Substitutions in a minibinder against methylated-DNA--protein-cysteine methyltransferase

The target is a bacterial methylated-DNA--protein-cysteine methyltransferase.

Target sequence: MHPKNQDKTILNITYVDTDLGLMIACASKKGICMFEFADYEHLELQITQISKACKATLVKGENPYFDTLRQQLKEYFKGERKEFDIPLDLVGTDFQKKVWKSLMQIPYGTTISYGEQAKRIGKPKAVRAVANANAKNKISIILPCHRVIGANGKLTGYGGGLWRKEKLLEFEQQHNNIR

Starting binder sequence: MSEEEREELRREYMQEIGRILAYIADNYPEEEAEKKYKKIKKKVKKSSLFSKRDVKILERVFRILLGIHN

Structure prediction before any mutation:
């Protein structure tokens, strides 16, 4: 009989208080792999998917990535930080990762459409697939999918709820002139 | 109170309750945390400010937090 979980990776998991509510963070040794609102409807599924994809055991605990995250979030919500500088461990398909990495190129306080995002990643016909990949973003705020909106300017979805997407956009626009 | 003001108040309270649930999960043994949660749940269920969906969300949030506290 061979022991279960003996060779599994460890993912640390903790909670993080923010101005938009309580969030859950997960980190591997490579970086933050999940940062999501604690009331997100599909949170348990997302945690399970990350754990399975990483072949990992979830362990409560703190680590330096969480300390960095809390400090940078404090600066962000004061309007002092416009870009995050923290290692990320992206968990997803190659297409998803391409979409998520493109999010980091959207300037603070600005928005683009899903079509423009598709164009930027070299797949201009894949607008629906890009929107679906944004909906699967597991690292809220840091990967700024809140900055992607419909071509008509409508907010079309956000895992933390449209009220949070609206607040993030308003907050960033208000602080955009502070460089 | 306008409908918009009521919705903002609901959101503010949902955030504060989430902070209280995190504190309870982190600072009390599980049995005591459950008792404190049940009191909060009763108050939320009695309030006209919160829906049944809100109650379900708070239950879920508490279960996740209880599973990850130190």
């Amino acid at each position: 009989m061979h022991p279960k979980n003996q060779d599994k990776t460890i993912l640390n998991i903790t909670y993080v208080d923010t101005d938009l509510g309580l969030m859950i963070a997960c980190a591997s040794k490579k970086g933050i792999c999940m940062f999501e609102f604690a009331d997100y409807e599909h949170l348990e599924l997302q945690i399970t998917q990350i754990s399975k994809a990483c072949k990992a055991t979830l362990v409560k605990g703190e680590n330096p990535y969480f300390d960095t995250l809390r400090q940078q979030l404090k600066e962000y919500f004061k309007g002092e930080r416009k870009e995050f500088d923290i290692p990320l461990d992206l968990v997803g398909t190659d297409f998803q990762k391409k979409v998520w990495k493109s999010l980091m190129q959207i300037p603070y306080g600005t928005t683009i459409s899903y079509g423009e995002q598709a164009k930027r990643i070299g797949k201009p016909k894949a607008v629906r697939a890009v929107a679906n990949a944004n909906a699967k973003n597991k690292i809220s705020i840091i990967l700024p999918c809140h900055r992607v909106i419909g071509a008509n300017g409508k907010l079309t979805g956000y895992g933390g709820g449209l009220w949070r997407k609206e607040k993030l956009l308003e907050f960033e626009q208000q602080h955009n002139n502070i460089r | 109170m306008s409908e918009e003001e009521r919705e903002e108040l609901r959101r503010e309270y949902m955030q504060e309750i989430g902070r209280i649930l995190a504190y309870i999960a982190d600072n009390y043994p599980e049995e005591e945390a459950e008792k404190k949660y049940k009191k909060i749940k009763k108050k939320v269920k009695k309030s006209s400010l919160f829906s049944k969906r809100d109650v379900k969300i708070l239950e879920r949030v508490f279960r996740i937090l209880l599973g990850i506290h130190n």

Nothing here is measured at the bench; the structures and the effects on binding are all computed predictions.

Under Y37F and K38E together, the predicted affinity of this binder moves upward. Both positions lie in binder helix 2, and neither holds a lasting contact with the target before or after. Elsewhere, binder Leu65 settles against target Tyr15, while binder Arg60 loses its salt bridge to target Glu44. Any effect is presumably indirect, and this variant cannot separate the substitutions. Both are carried forward in the parent sequence.

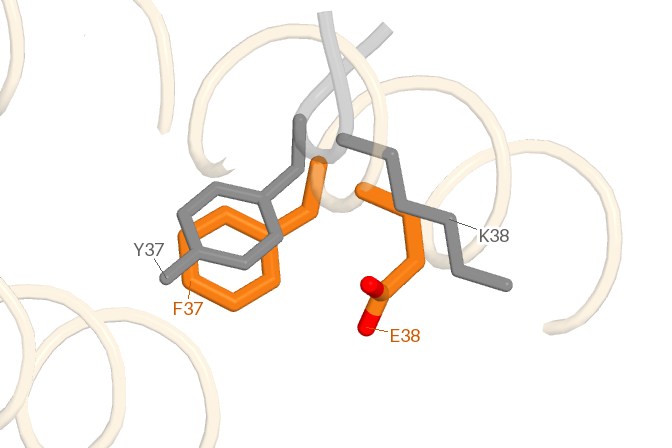
Y37F and K38E, with old side chains in gray and new ones in orange; target residues, blue in the close-ups, are too distant to appear here. These views use one predicted model apiece and draw its polar contacts as dashes; some don't hold up in repeat predictions, and the text doesn't count them.

As far as binding the target goes, I57L is predicted to be detrimental. Leucine at this helix 3 position rests against target Asp39, as isoleucine does. Farther along, however, binder Ile64 loses target Ile24 and binder Leu65 loses target Tyr15 and Leu22, although binder Arg60 regains its salt bridge to target Glu44. Moving the side chain's branch point may disturb how the helix is seated.

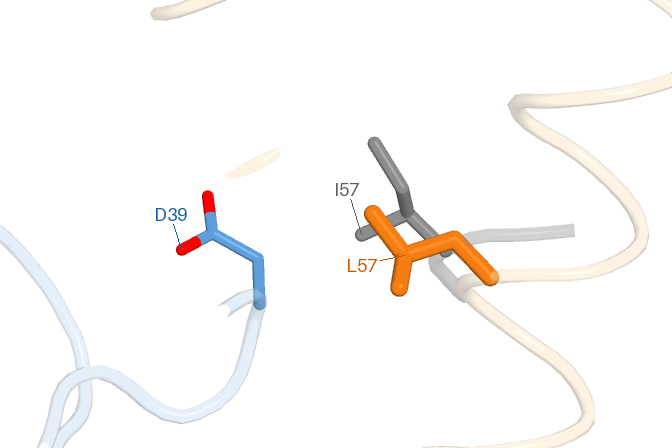
I57L beside target Asp39.

For I57Y, the predicted affinity is down relative to the parent sequence. Tyrosine also lies against target Asp39, and binder His69 gains packing with target Lys60, so the contacts do not explain the decline. Ile57 stays in the binder.

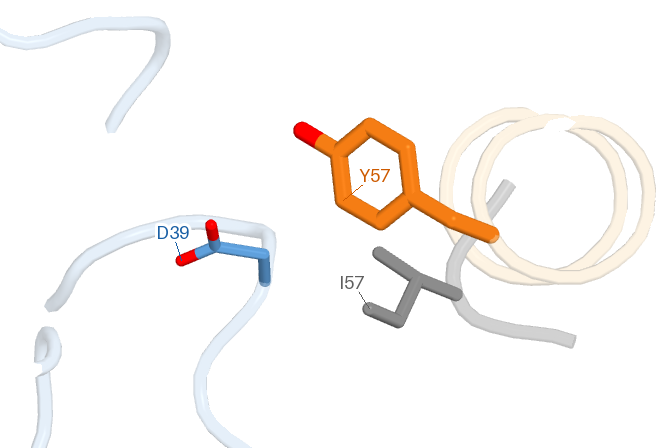
I57Y beside target Asp39.

Under Q15Y, the computed affinity moves downward. In helix 1, binder Gln15 hydrogen-bonds to the backbone of target Leu20 and lies over target Gly21. Tyrosine keeps the glycine contact but bonds instead to target Asp17 and the backbone of target Thr18, while binder Leu65 loses target Leu22. The rigid ring may fit this loop only at the expense of packing elsewhere, and the glutamine is retained.

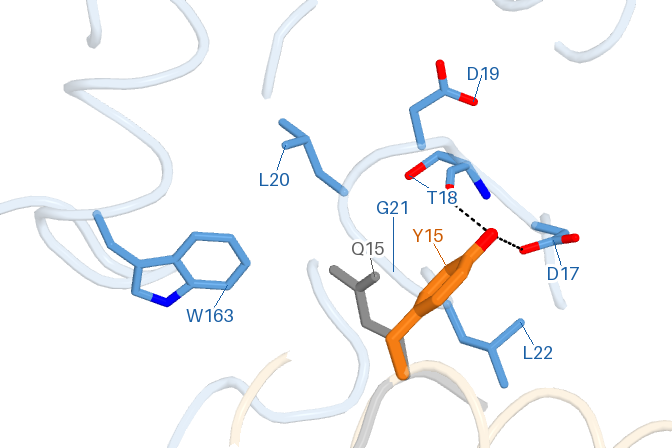
Q15Y with target residues Asp17 through Leu22 and Trp163.

Where binding is concerned, A22V with I64R is predicted to be severely detrimental. In the parent sequence, binder Ala22 in helix 1 meets target Tyr15, and binder Ile64 in helix 3 meets target Ile24, Leu43 and Glu44. The variant cannot be placed reliably on the target. Valine may crowd the tyrosine, or arginine may bring charge into a largely hydrophobic patch, but neither is tested alone and neither is kept.

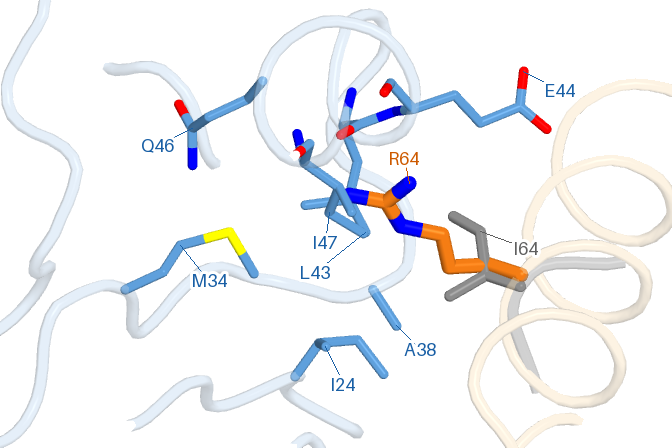
I64R, with the variant laid onto the parent's pose, among target residues including Ile24, Leu43 and Glu44.

R19K brings the predicted affinity down. Binder Arg19, in helix 1, lies along target Asp17 and forms a salt bridge with it, whereas lysine makes only a backbone hydrogen bond with target Tyr15. The binder shifts, and its Gln15, Val61 and Ile64 lose target Gly21, Ala38 and Ile24, respectively. Positive charge alone seems insufficient, perhaps because the carboxylate needs arginine's reach and flat guanidinium group. The arginine stays.

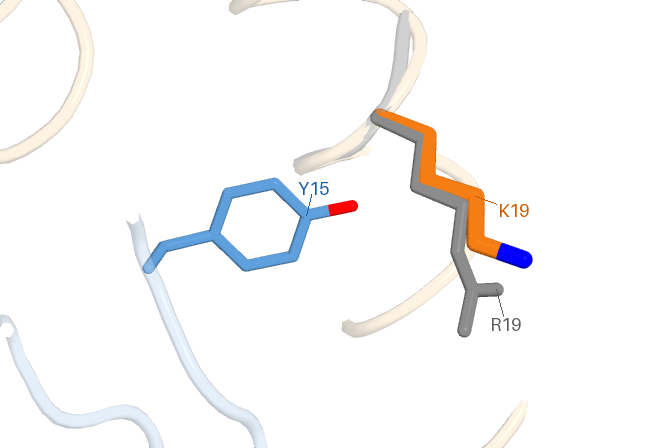
R19K near target Tyr15, with the old binder laid onto the new pose.

Under H69E, the modelled affinity falls. Binder His69, at the end of helix 3, hydrogen-bonds to target Lys60. Glutamate might seem a natural partner for lysine, but it only rests against it, with no salt bridge. Losing the hydrogen bond is a plausible cost, and the parent sequence stands.

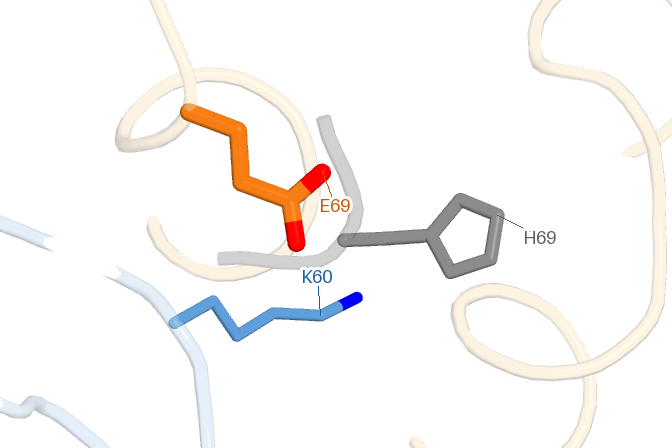
H69E near target Lys60, with the old binder laid onto the new pose.

As far as binding goes, I68V is expected to be detrimental. Binder Ile68 reaches from helix 3 to Ile13, Ile24 and Lys60 on the target's strands. Valine, a carbon smaller, keeps no lasting hold on them, and binder Leu65 also loses target Leu22. New contacts elsewhere include binder Arg11 approaching the like charge of target Lys167. Valine is probably too short for this site and is not carried forward.

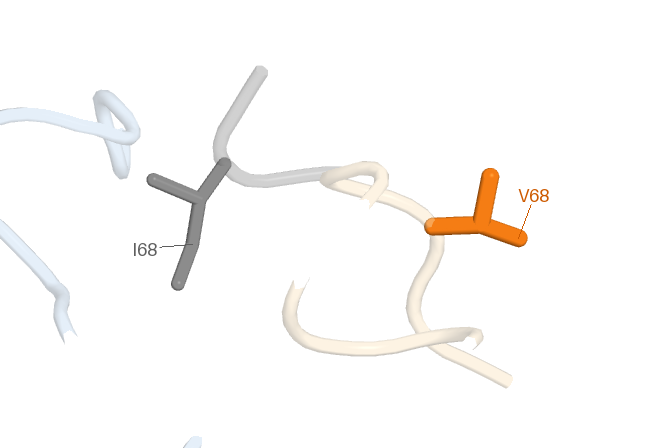
I68V, with the old binder laid onto the new pose and no target residue near enough to draw.

With R53P and L65R, the predicted affinity is sharply down. Both sit in helix 3, where binder Arg53 only grazes target Glu41 and binder Leu65 nestles against target Tyr15 and Leu22. No trustworthy pose emerges for the variant. Proline could distort the helix, and arginine would suit that hydrophobic surface poorly, so either or both may be responsible. Neither is retained.

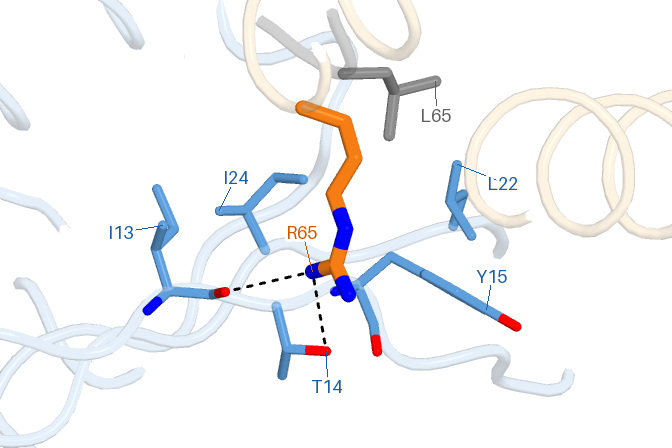
L65R with target Ile13, Thr14, Tyr15, Leu22 and Ile24.

Under I68L, the predicted affinity moves strongly upward. Leucine keeps target Ile13 and Lys60 and exchanges target Ile24 for Thr14, while binder His69 gains packing against target Lys60. Leucine and isoleucine are the same size, so shape is the likely reason: branching farther from the backbone may place the methyl groups better against the strands, consistent with valine falling short. Leu68 joins the parent sequence.

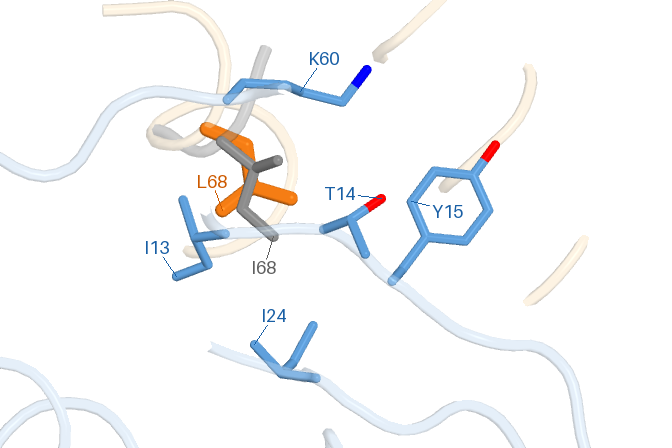
I68L with target Ile13, Thr14, Tyr15, Ile24 and Lys60.

For binding the target, R11I with D26Q is predicted to be highly detrimental. In helix 1, binder Arg11 lies against target Trp163, a contact isoleucine does not maintain. Binder Asp26, in the same helix, touches and hydrogen-bonds to target Tyr15 and forms a salt bridge with target Lys60; neutral glutamine merely brushes the lysine. The binder's Gln15, Leu65 and Leu68 also lose some packing. Either substitution could account for the drop, and both are set aside.

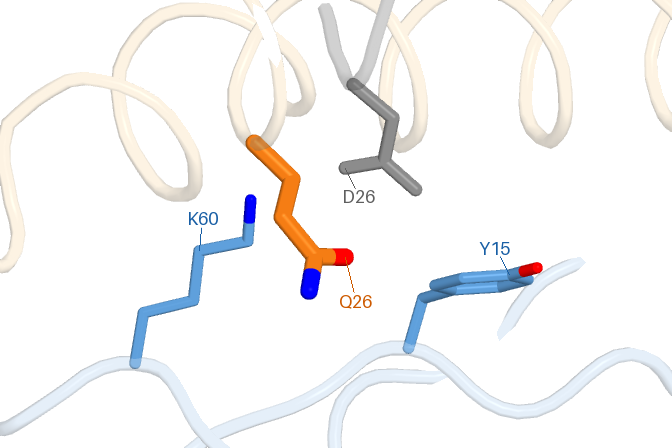
D26Q with target Tyr15 and Lys60.

D26L sends the computed affinity steeply down. Leucine touches target Lys60 and makes a backbone hydrogen bond with it, but the salt bridge and the bond to target Tyr15 are gone. The binder repositions, its Arg11 leaving target Trp163 and its Val61 leaving target Ala38, although its Arg53 finds target Asp39. This single substitution suggests that the carboxylate of binder Asp26 helps fix the pose, and the aspartate stays.

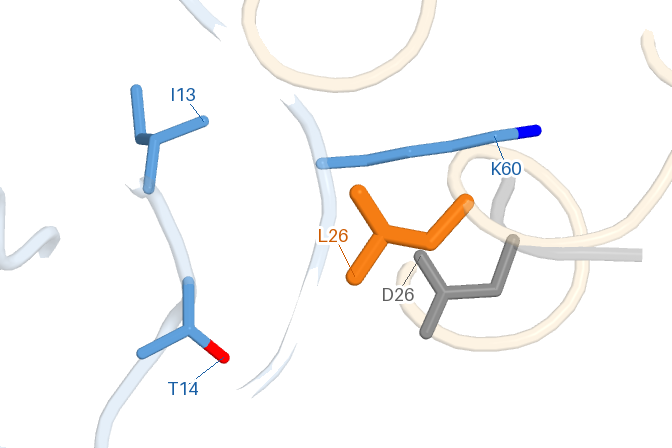
D26L with target Ile13, Thr14 and Lys60, the old binder laid onto the new pose.

Under R19H and R53M, the predicted affinity moves far downward. Histidine hydrogen-bonds to target Asp17 and contacts target Tyr15, but lacks arginine's salt bridge. Methionine reaches target Asp39, whereas binder Arg53 has no stable partner. The pose changes, and binder Asp26 loses its hydrogen bond to target Tyr15 as binder Arg11 leaves target Trp163. The earlier lysine variant makes the loss of binder Arg19 a reasonable suspect, though methionine may contribute. Neither substitution is kept.

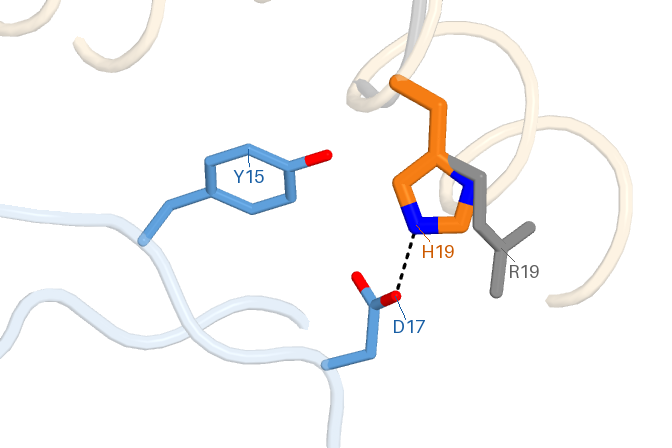
R19H with target Tyr15 and Asp17, the old binder laid onto the new pose.

As far as binding the target goes, R63Y is modelled as strongly detrimental. Binder Arg63, in helix 3, forms a salt bridge with target Glu44, while tyrosine finds no lasting contact. The binder shifts, and its Asp26 salt bridge and Leu68 packing with target Lys60 both disappear. The charge pair therefore seems to steady distant parts of the interface too, and the arginine remains.

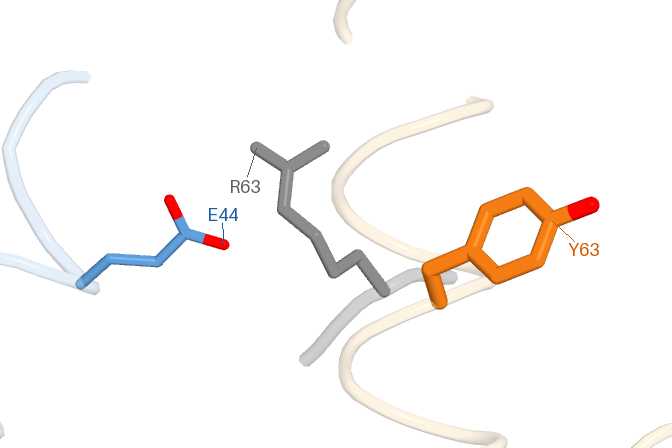
R63Y beside target Glu44.

For Q15M, the predicted affinity is up. In the current parent sequence, binder Gln15 only rests on target Gly21, whereas methionine covers target Leu20 as well. A flexible, nonpolar chain probably follows this loop better than a polar amide or a rigid tyrosine ring. Met15 enters the parent sequence.

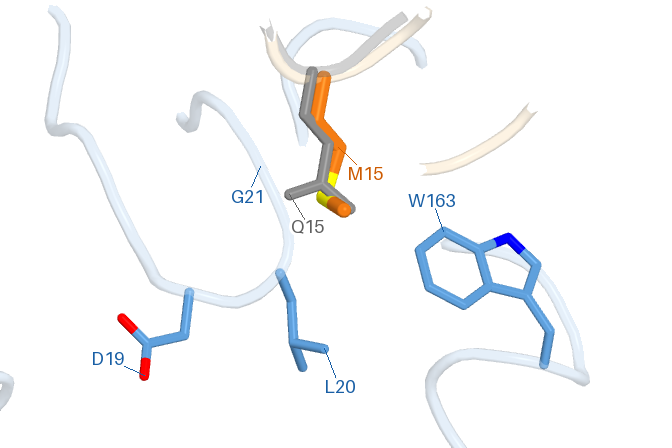
Q15M with target Asp19, Leu20, Gly21 and Trp163.

Under E38K, the predicted affinity does not move appreciably. This restores the starting lysine in binder helix 2, and neither residue holds a contact with the target. The result hints that Y37F mattered more in the first variant, although the background has since changed and no direct contact explains it. The parent sequence keeps Glu38.

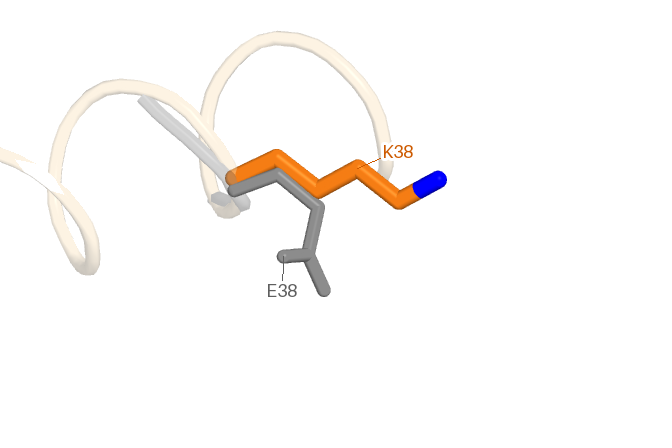
E38K, with no target residue near enough to draw.

The best design overall carries Q15M, Y37F, K38E and I68L, and is predicted to bind far better than the start, with a confidently modelled interface.

Final binder sequence: MSEEEREELRREYMMEIGRILAYIADNYPEEEAEKKFEKIKKKVKKSSLFSKRDVKILERVFRILLGLHN

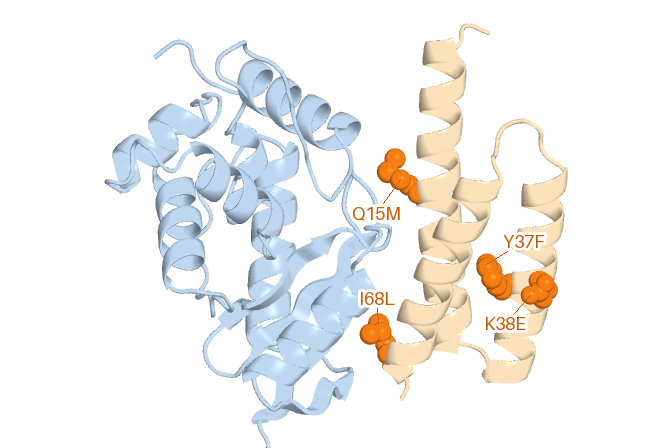
The final complex, with the target in pale blue, the binder in pale orange and side chains that differ from the start as orange spheres.

The predictions favor a binder that presents closely fitted nonpolar side chains from helices 1 and 3. On helix 3, that means binder Leu68 against target Ile13, Thr14 and Lys60, binder Leu65 against target Tyr15 and Leu22, and binder Ile64 against target Ile24 and Leu43, with binder Ile57 and Val61 by target Asp39. On helix 1, binder Met15 covers target Leu20 and Gly21, and the small binder Ala22 meets target Tyr15.

Around this packing, they favor specific polar partners: binder Arg19 for target Asp17, binder Asp26 for target Tyr15 and Lys60, and binder Arg63 for target Glu44. Binder Arg11 lies on target Trp163, and binder His69 is preferred to glutamate beside target Lys60. The preferences at binder positions 11, 22, 64 and 65 are less certain because they come from paired substitutions, and position 61 is never varied. The predictions argue against breaking the salt bridges, shortening binder residue 68, placing tyrosine at binder position 15, replacing binder Ile57 with leucine or tyrosine and, more tentatively, putting charge into the hydrophobic face of helix 3.